A nanobody against a fungal stress responsive alpha-beta barrel protein

The target was a stress responsive alpha-beta barrel domain-containing protein from a fungus of uncertain classification, or possibly one domain of it. The site was a mostly helical surface with adjoining loops, mixing charged and hydrophobic side chains.

Target sequence: MAVEHVVFLKLKQMNSEEWRTISETFHGMKNKIPGILDMSIGSNFNAERNKGFTHALRVKFQDEQSLQKYADHPLHLHFKKLLVHESDPICLDWKC

The starting binder was a 122-residue nanobody: QVQLQESGGGLVQPGGSLRLSCSASGSTEDLVRMGWYRQALGKQRELVANILAFDITIYIDSVKGRFTISRDNAKNMVYLQMNSLKPEDTAVYFCNALKLVNEDGIHYLTYWGQGTQVTVSS

The two are predicted to dock like this:
């Protein structure tokens, strides 16, 4: 069964080149990490019920094993370092 | 504390080739992105190509298939191979680097080279 992986992020303010680097690194994972079916990352534009989250990312995996391999993959760990957090992220995973 | 130095620019005929080089020196740890930008006379500086971690490469549409960005980590060098050059590629080409630092909190620093002129005469 496929897995949806969603993370809500509270990030410190960044300029356009910093954001480009984060976005390009994120999307570059699709061709380097097996088992990614689809992905997106973006800034929140919803003014209500956002609880202060500024950004979100979504990755759809082929299966749970692909998610586990992604979690420990060096490129994903590098991507996580690029994120300058204001506070802790929230992560939800579900089977689909 | 990163110095970037470009070389390899020059005058070429349409259809010709050039290879630009950028050497990085100083505190080069945690360069999370290197790349090439260009600025034609009277125009804004624009991205040409980036190289990121794990050799992820990004190109603008107008140079795809003609330009190749690459890196030699042992020499701290980034290259831009430019083939099938056109007059519209005429510009000053700048090397760029983005560094992630963790001093007084995590933040980014941007570095630029002085630029190298590429002229493609018709």
């Amino acid at each position: 069964m496929a897995v949806e992986h969603v993370v809500f992020l509270k990030l410190k303010q960044m300029n356009s080149e910093e954001w480009r680097t984060i976005s390009e690194t994120f999307h570059g994972m699709k061709n380097k990490i097996p088992g990614i079916l689809d992905m997106s990352i973006g800034s929140n534009f919803n003014a209500e019920r956002n609880k202060g989250f500024t950004h979100a990312l979504r990755v759809k995996f082929q299966d749970e094993q692909s998610l586990q391999k992604y979690a420990d993959h060096p490129l994903h760990l590098h991507f996580k370092k690029l994120l300058v957090h204001e506070s802790d992220p929230i992560c939800l995973d579900w089977k689909c | 504390q990163v110095q970037l130095q470009e070389s390899g620019g020059g005058l070429v005929q349409p259809g010709g080739s050039l290879r630009l080089s950028c050497s990085a020196s100083g505190s080069t740890e945690d360069l999370v992105r290197m790349g090439w930008y260009r600025q034609a006379l009277g125009k804004q500086r624009e991205l040409v190509a980036n190289i990121l971690a794990f050799d992820i490469t990004i190109y603008i549409d107008s140079v795809k298939g003609r330009f190749t960005i690459s890196r030699d980590n042992a020499k701290n060098m980034v290259y831009l191979q430019m083939n099938s050059l056109k007059p519209e590629d005429t510009a000053v080409y700048f090397c760029n680097a983005l560094k992630l630092v963790n001093e007084d909190g995590i933040h980014y620093l941007t570095y630029w080279g002085q630029g190298t002129q590429v002229t493609v005469s018709s």

Numbering ran sequentially along each chain, not by an antibody scheme. All structures were modelled, and every effect on binding came from a computed interface score rather than an experiment. Each step changed the binder's parent sequence, meaning the best design up to that point.

The first step combined Ile58Asn, Asp104Gly and Ile106Tyr, and was predicted to stabilize the complex. In CDR2, Ile58 had only rested against target Glu24, whereas the amide of Asn58 also hydrogen-bonded to it. In CDR3, Tyr106 reached target Val84, where isoleucine had made no steady contact, while position 104 remained unengaged. Either new contact could have helped, and all three changes entered the parent sequence.

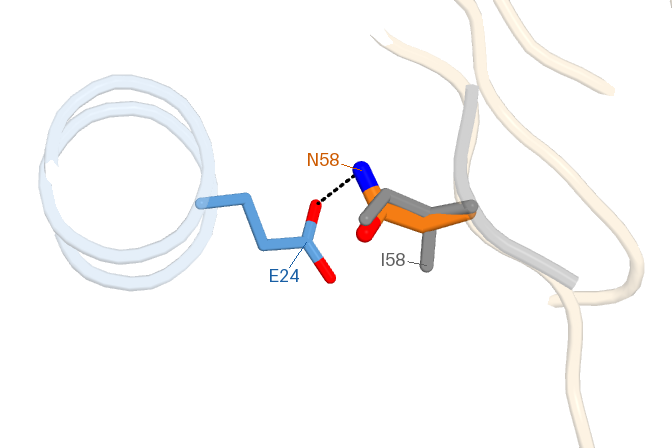
Ile58Asn beside target Glu24, with the old side chain gray, the new one orange and target residues blue. The close-ups each come from a single predicted structure, whose polar contacts are dashed; only those that persist from model to model count as bonds in the text.

Val32Asn, Asn58Lys and Leu98Thr together underperformed badly in silico, leaving no reliable binding pose. In the parent, Val32 in CDR1 had touched target Leu82, Leu98 in CDR3 had covered target Glu18 and Thr21, and Asn58 had bonded to target Glu24. Making both hydrophobic contacts polar may have been costly.

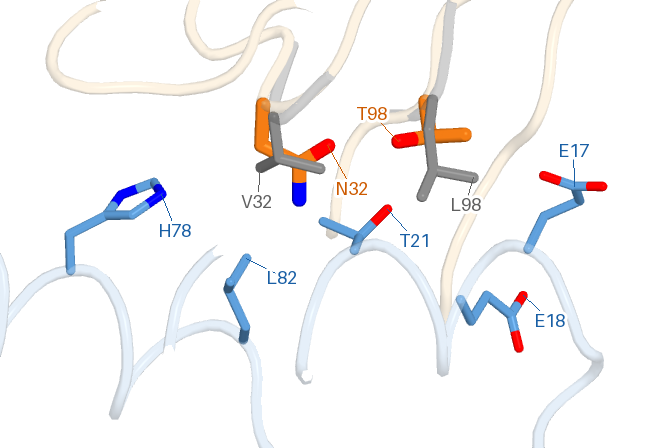
Val32Asn and Leu98Thr with target Glu17, Glu18, Thr21, His78 and Leu82.

With Arg33Lys, Leu52Gly and Leu100Ile, the design was far inferior by the score and could not be placed with confidence. Arg33 had formed a salt bridge to target Glu17 and a hydrogen bond to its backbone, and lysine offers fewer donors. Glycine removed the side chain lying on target Glu24 and Thr25. Leu100 had only grazed the target.

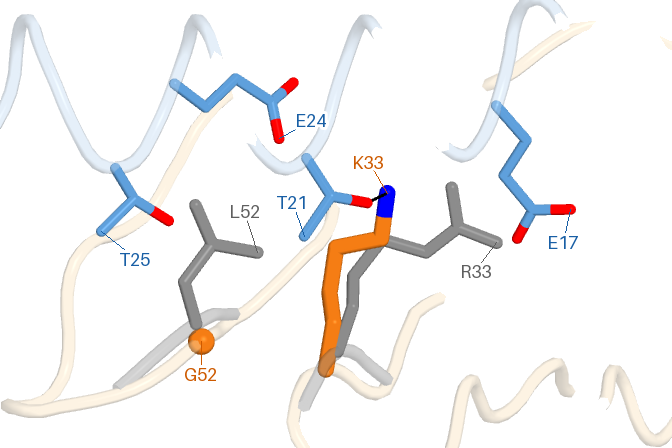
Arg33Lys and Leu52Gly with target Glu17, Thr21, Glu24 and Thr25.

Tyr108Ala, made alone in CDR3, was predicted to destabilize the complex. The tyrosine had leaned on target Glu18 and hydrogen-bonded to the backbone of target Leu82. Alanine still touched Glu18 and bonded to it through its own backbone, but the link to Leu82 disappeared, as did the binder's Arg33 bond to the target Glu17 backbone. A methyl group apparently could not replace a side chain capable of hydrogen bonding.

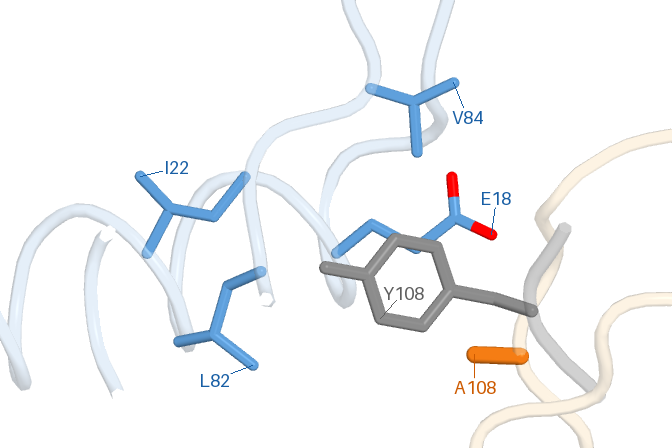
Tyr108Ala with target Glu18, Ile22, Leu82 and Val84.

Next came Arg33Tyr, Phe54Leu and Tyr108His, which underperformed by a wide margin and gave no dependable pose. These removed the charge facing target Glu17, replaced the CDR2 ring lying against target Lys32, Pro74 and Leu75, and shortened the side chain that had reached target Leu82. Their effects could not be separated.

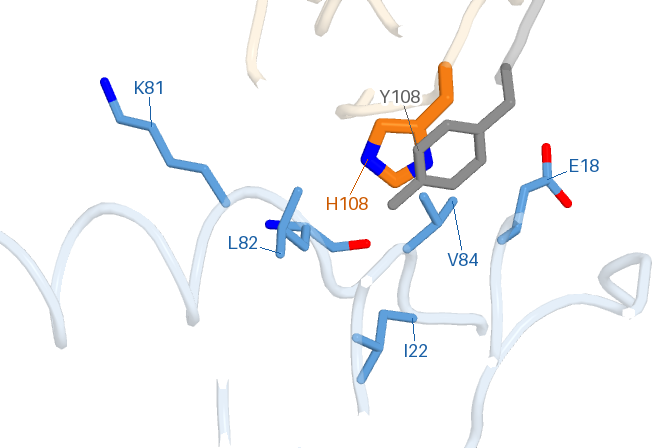
Tyr108His with target Glu18, Ile22, Lys81, Leu82 and Val84.

The combination of Ile56Arg, Leu100Ile and Tyr108Ile was predicted to destabilize the complex severely, and its placement was uncertain. Ile56 had sat against target Gly28, Lys32 and Leu75, where a long cation might be both crowded and repelled. Isoleucine at 108 also lacked a hydrogen-bonding group.

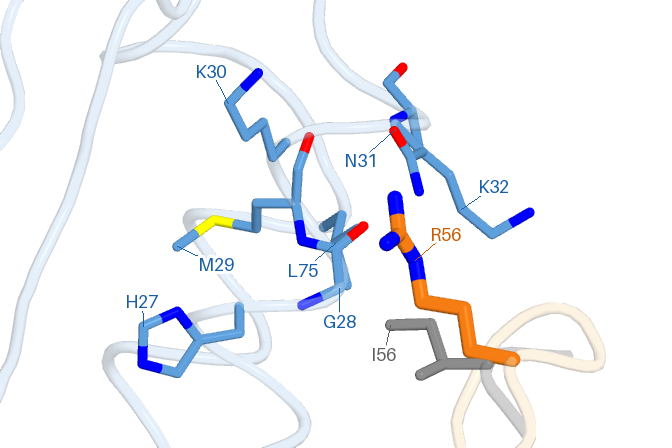
Ile56Arg, with the variant laid onto the parent's pose, near target Gly28, Lys32 and Leu75.

Val32Tyr, Ala53Trp and Leu100Trp proved greatly inferior by the score, again without a trustworthy pose. Val32 had met target Leu82, Ala53 had met target His78, and Leu100 had brushed target Lys81, Leu82 and Val84. Three large rings may have overfilled this region.

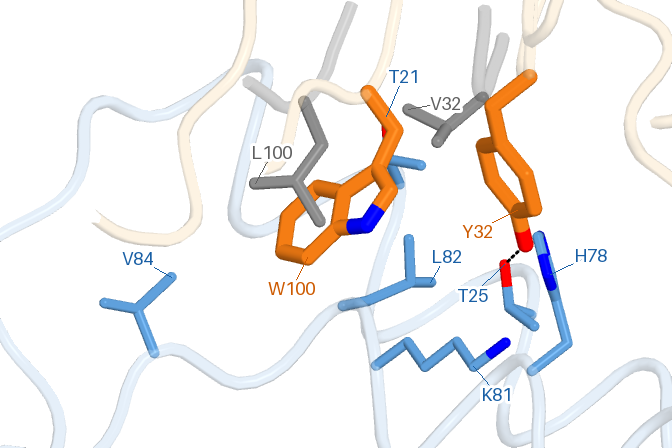
Val32Tyr and Leu100Trp with target Thr21, Thr25, His78, Lys81, Leu82 and Val84.

A variant carrying Val32Met, Phe54His and Leu98Ile underperformed heavily in silico, and no convincing pose emerged. Histidine put a smaller, more polar ring where phenylalanine had covered target Pro74 and Leu75. The other changes reshaped side chains facing target Leu82, Glu18 and Thr21, so the cause stayed open.

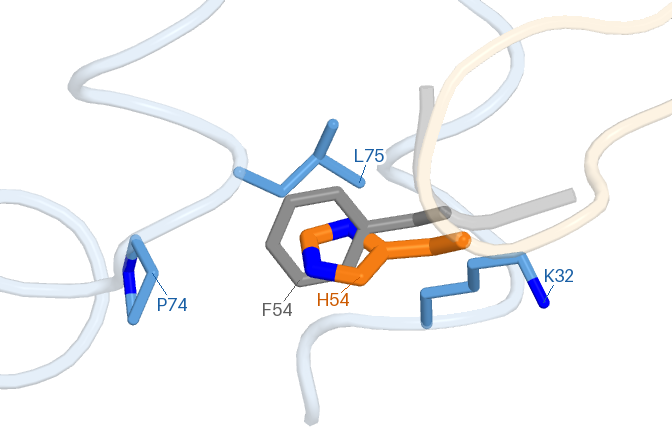
Phe54His, with the variant laid onto the parent's pose, near target Lys32, Pro74 and Leu75.

Val32Asp, Arg33Val and Ala53Pro left predicted stability about unchanged, and the parent was kept. Val33 gave up the salt bridge to target Glu17 and only skimmed target Thr21. However, Asp32 traded contact with target Leu82 for a hydrogen bond to target His78, Pro53 still touched that histidine, and the binder's framework Tyr37 switched its hydrogen bond from target Glu17 to Arg20. The salt bridge was thus dispensable here, perhaps through compensation.

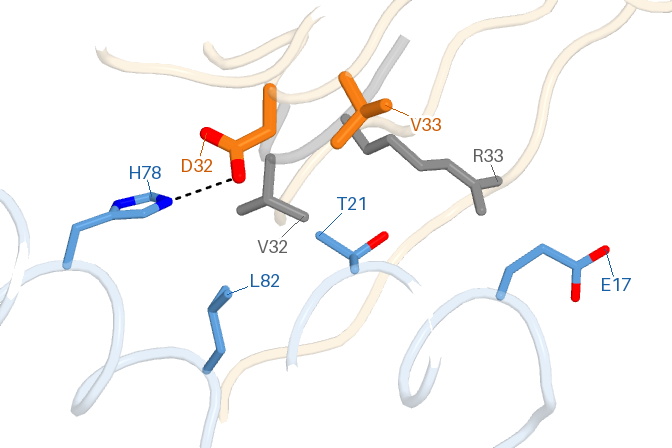
Arg33Val and Val32Asp with target Glu17, Thr21, His78 and Leu82.

Thr28Ile, Val32Asn and Ala53Pro were together far inferior by the score. Position 28 stayed clear of the target, and Asn32 and Pro53 retained the contacts with target Leu82 and His78, respectively. Asn32 lacked the hydrogen bond seen with aspartate, but the contacts did not explain so large a drop.

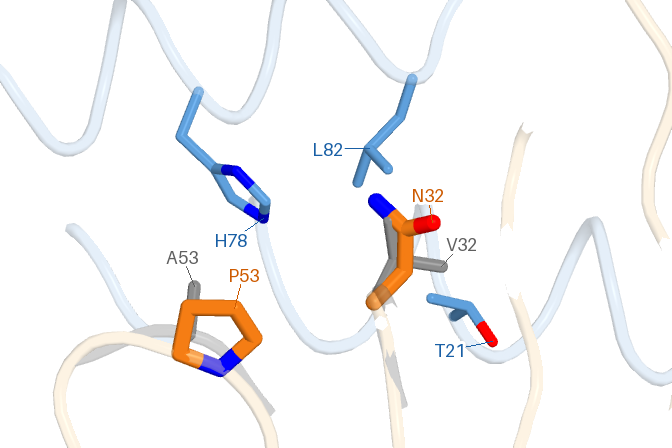
Val32Asn and Ala53Pro with target Thr21, His78 and Leu82.

For Val32Ile, Leu100Ser and Tyr108Asn, the prediction was strong destabilization. Ile32 added contact with target Thr21, but Ser100 fell away from the surface. Asn108 behaved like the earlier alanine, bonding to target Glu18 through its backbone while losing target Leu82, and the binder's Arg33 again lost its bond to the target Glu17 backbone.

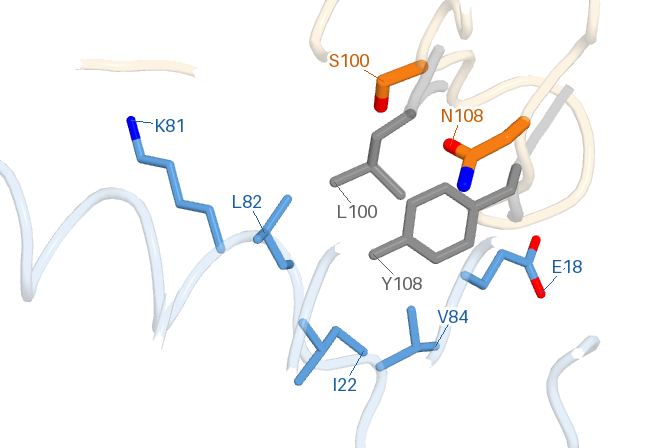
Tyr108Asn and Leu100Ser with target Glu18, Ile22, Lys81, Leu82 and Val84.

Tyr108Ser on its own performed about as well as the parent in silico and was not adopted. Serine also lost the bond to target Leu82, but made new hydrogen bonds to target Asn15 and Glu18. Comparison with alanine suggested that a well-placed hydroxyl mattered more here than the ring.

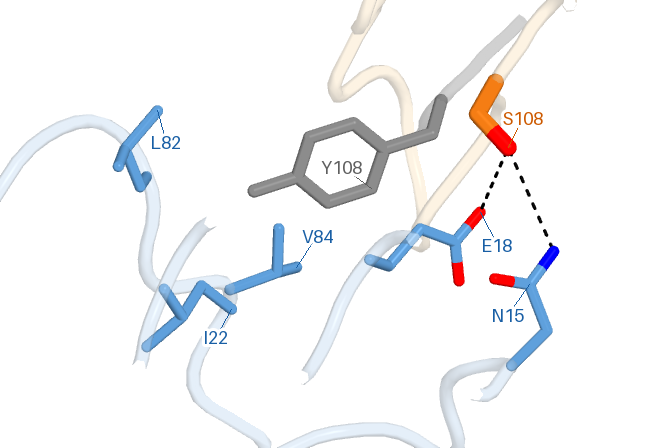
Tyr108Ser with target Asn15, Glu18, Ile22, Leu82 and Val84.

Thr28Ile, Ala53Pro and Thr110Ser were level with the parent by the score and were set aside. Positions 28 and 110 made no lasting contact, while Pro53 stayed on target His78, now joined by the binder's Phe54. This cast suspicion on Asn32 in the earlier variant sharing Ile28 and Pro53, although position 110 also differed.

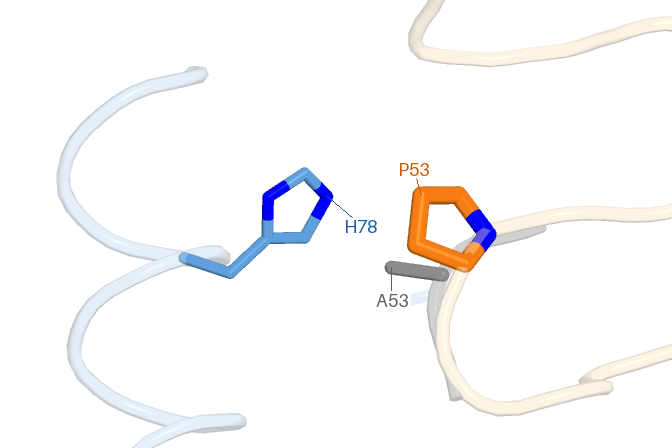
Ala53Pro beside target His78.

The single CDR1 change Asp30Ser had no clear effect on predicted stability, so the parent stood. Neither side chain engaged the target steadily.

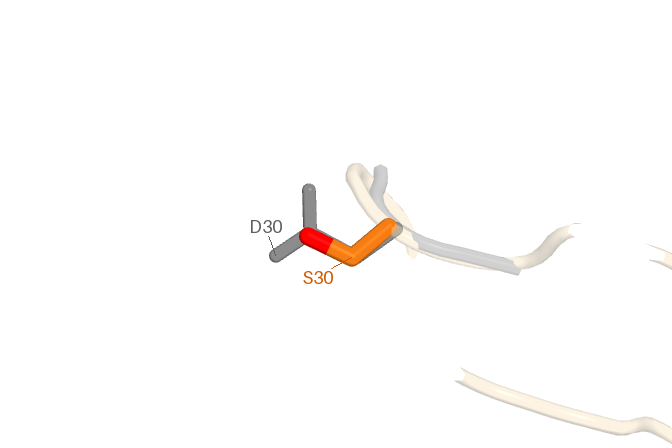
Asp30Ser, with no target residue close enough to draw.

Arg33Lys, Ile56Leu and Leu100Thr underperformed sharply in silico. Lys33 formed salt bridges with target Glu17 and Glu24, but lost the Glu17 backbone bond and lay near the like charge of target Arg20. Leu56 kept isoleucine's contacts and added target Thr25, while Thr100 only brushed target Leu82. These modest shifts did not readily account for the loss.

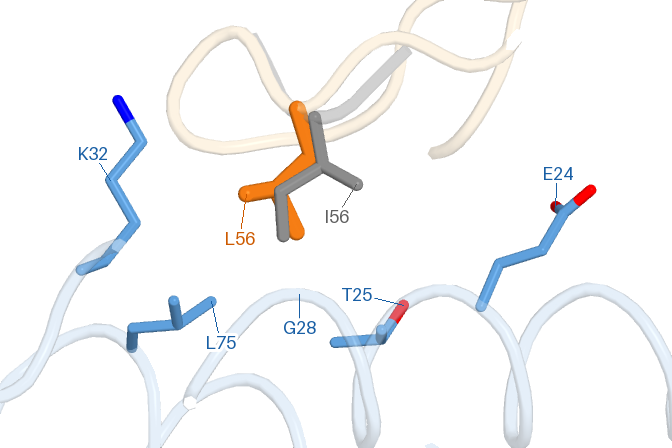
Ile56Leu with target Glu24, Thr25, Gly28, Lys32 and Leu75.

Ala53Pro, Leu98Phe and Tyr108Ser were jointly superior by the score and became part of the parent sequence. Phe98 extended leucine's coverage of target Glu18 and Thr21 to Glu17, plausibly because a broad ring can lie along the aliphatic stems of glutamates. Ser108 hydrogen-bonded to target Glu18, and Pro53 remained on target His78. The proline and serine had appeared in neutral variants, which pointed to Phe98, though it was never tested alone.

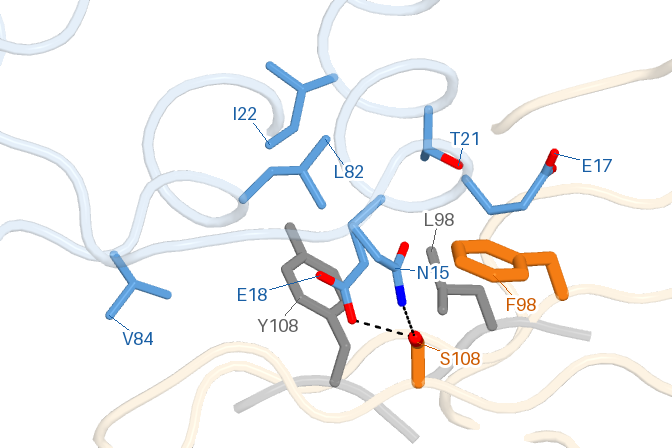
Leu98Phe and Tyr108Ser with target Asn15, Glu17, Glu18, Thr21, Ile22, Leu82 and Val84.

Gly104Met made little difference in silico and was not retained. Like glycine, methionine only skirted target Lys12 and Val84, so its extra length apparently found nothing to fill.

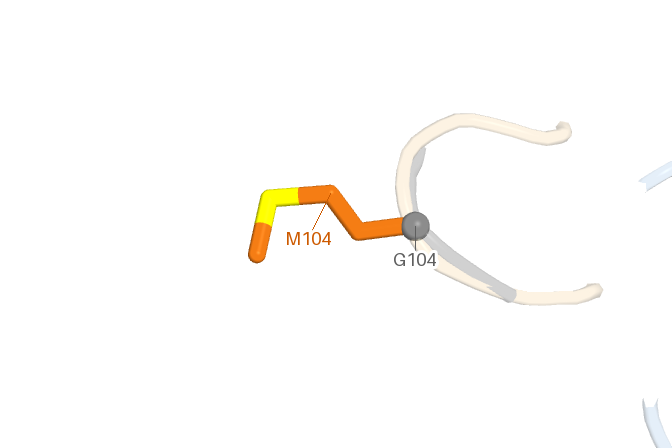
Gly104Met, with no target residue close enough to draw.

Asn102Leu, a lone change in CDR3, was predicted to stabilize the complex and was carried forward. Asparagine had hydrogen-bonded to the backbone of target Lys81 and Leu83 and touched target Val84. Leucine gave up those bonds and settled against both Leu82 and Val84. Covering this hydrophobic pair was apparently worth more than polar bonds that water could also supply.

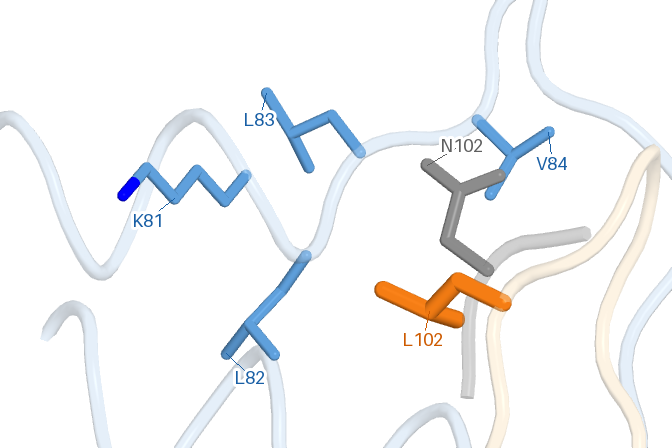
Asn102Leu with target Lys81, Leu82, Leu83 and Val84.

Arg33Glu, Asn58Ser and Leu102Asn produced a design far inferior by the score. The pose shifted, and none of the three positions held a steady contact. Glu33 put a negative charge where arginine had paired with target Glu17, Ser58 no longer reached target Glu24, and Asn102 undid the favorable leucine.

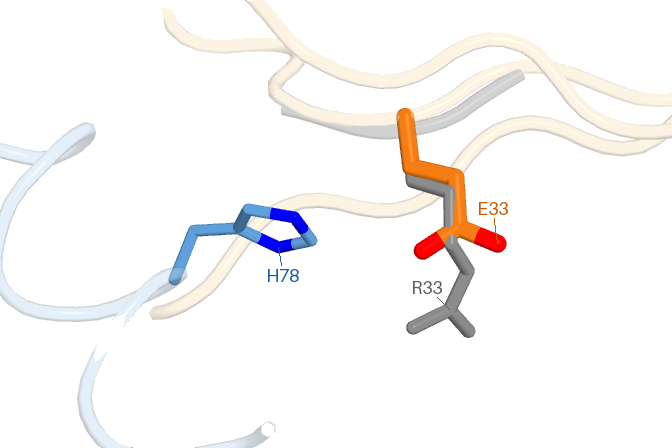
Arg33Glu, with the old binder laid onto the new pose, and target His78.

The best design carried Ala53Pro, Ile58Asn, Leu98Phe, Asn102Leu, Asp104Gly, Ile106Tyr and Tyr108Ser. It far outperformed the starting nanobody in silico, with a confidently predicted interface.

Final sequence: QVQLQESGGGLVQPGGSLRLSCSASGSTEDLVRMGWYRQALGKQRELVANILPFDITNYIDSVKGRFTISRDNAKNMVYLQMNSLKPEDTAVYFCNAFKLVLEGGYHSLTYWGQGTQVTVSS

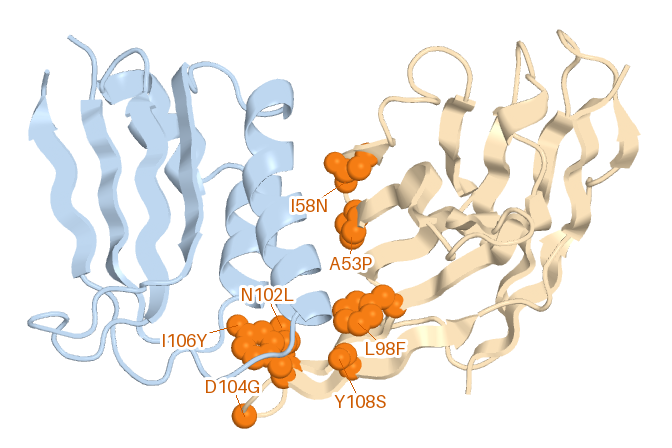
The final complex, with the target pale blue, the binder pale orange and side chains that differ from the start as orange spheres.

For this target, the predictions favored hydrophobic cover from CDR3 and CDR2, bordered by hydrogen bonds. In CDR3, that meant leucine at 102 against target Leu82 and Val84, the only gain traced to a single change, along with phenylalanine at 98 over target Glu17 and Glu18. The binder's Tyr106 ultimately spanned target Lys12, Met14, Glu18, Ile22 and Val84, and position 108 did best with a hydroxyl. In CDR2, the favored set was Leu52 on target Thr21 and Glu24, a compact residue at 53 on target His78, and Phe54 and Ile56 around target Lys32 and Leu75, with Asn50 and Asn58 facing target Glu24. In CDR1, Val32 met target Thr21 and Arg33 paired with target Glu17, although one combination did without both.

The predictions argued against alanine at 108 and, less certainly because those changes came in groups, against asparagine at 32, an acid at 33, glycine at 52, arginine at 56, several bulky rings at once near target His78 and Leu82, and replacing Phe54 or Leu100. Changes at binder positions 30 and 104 offered little on their own.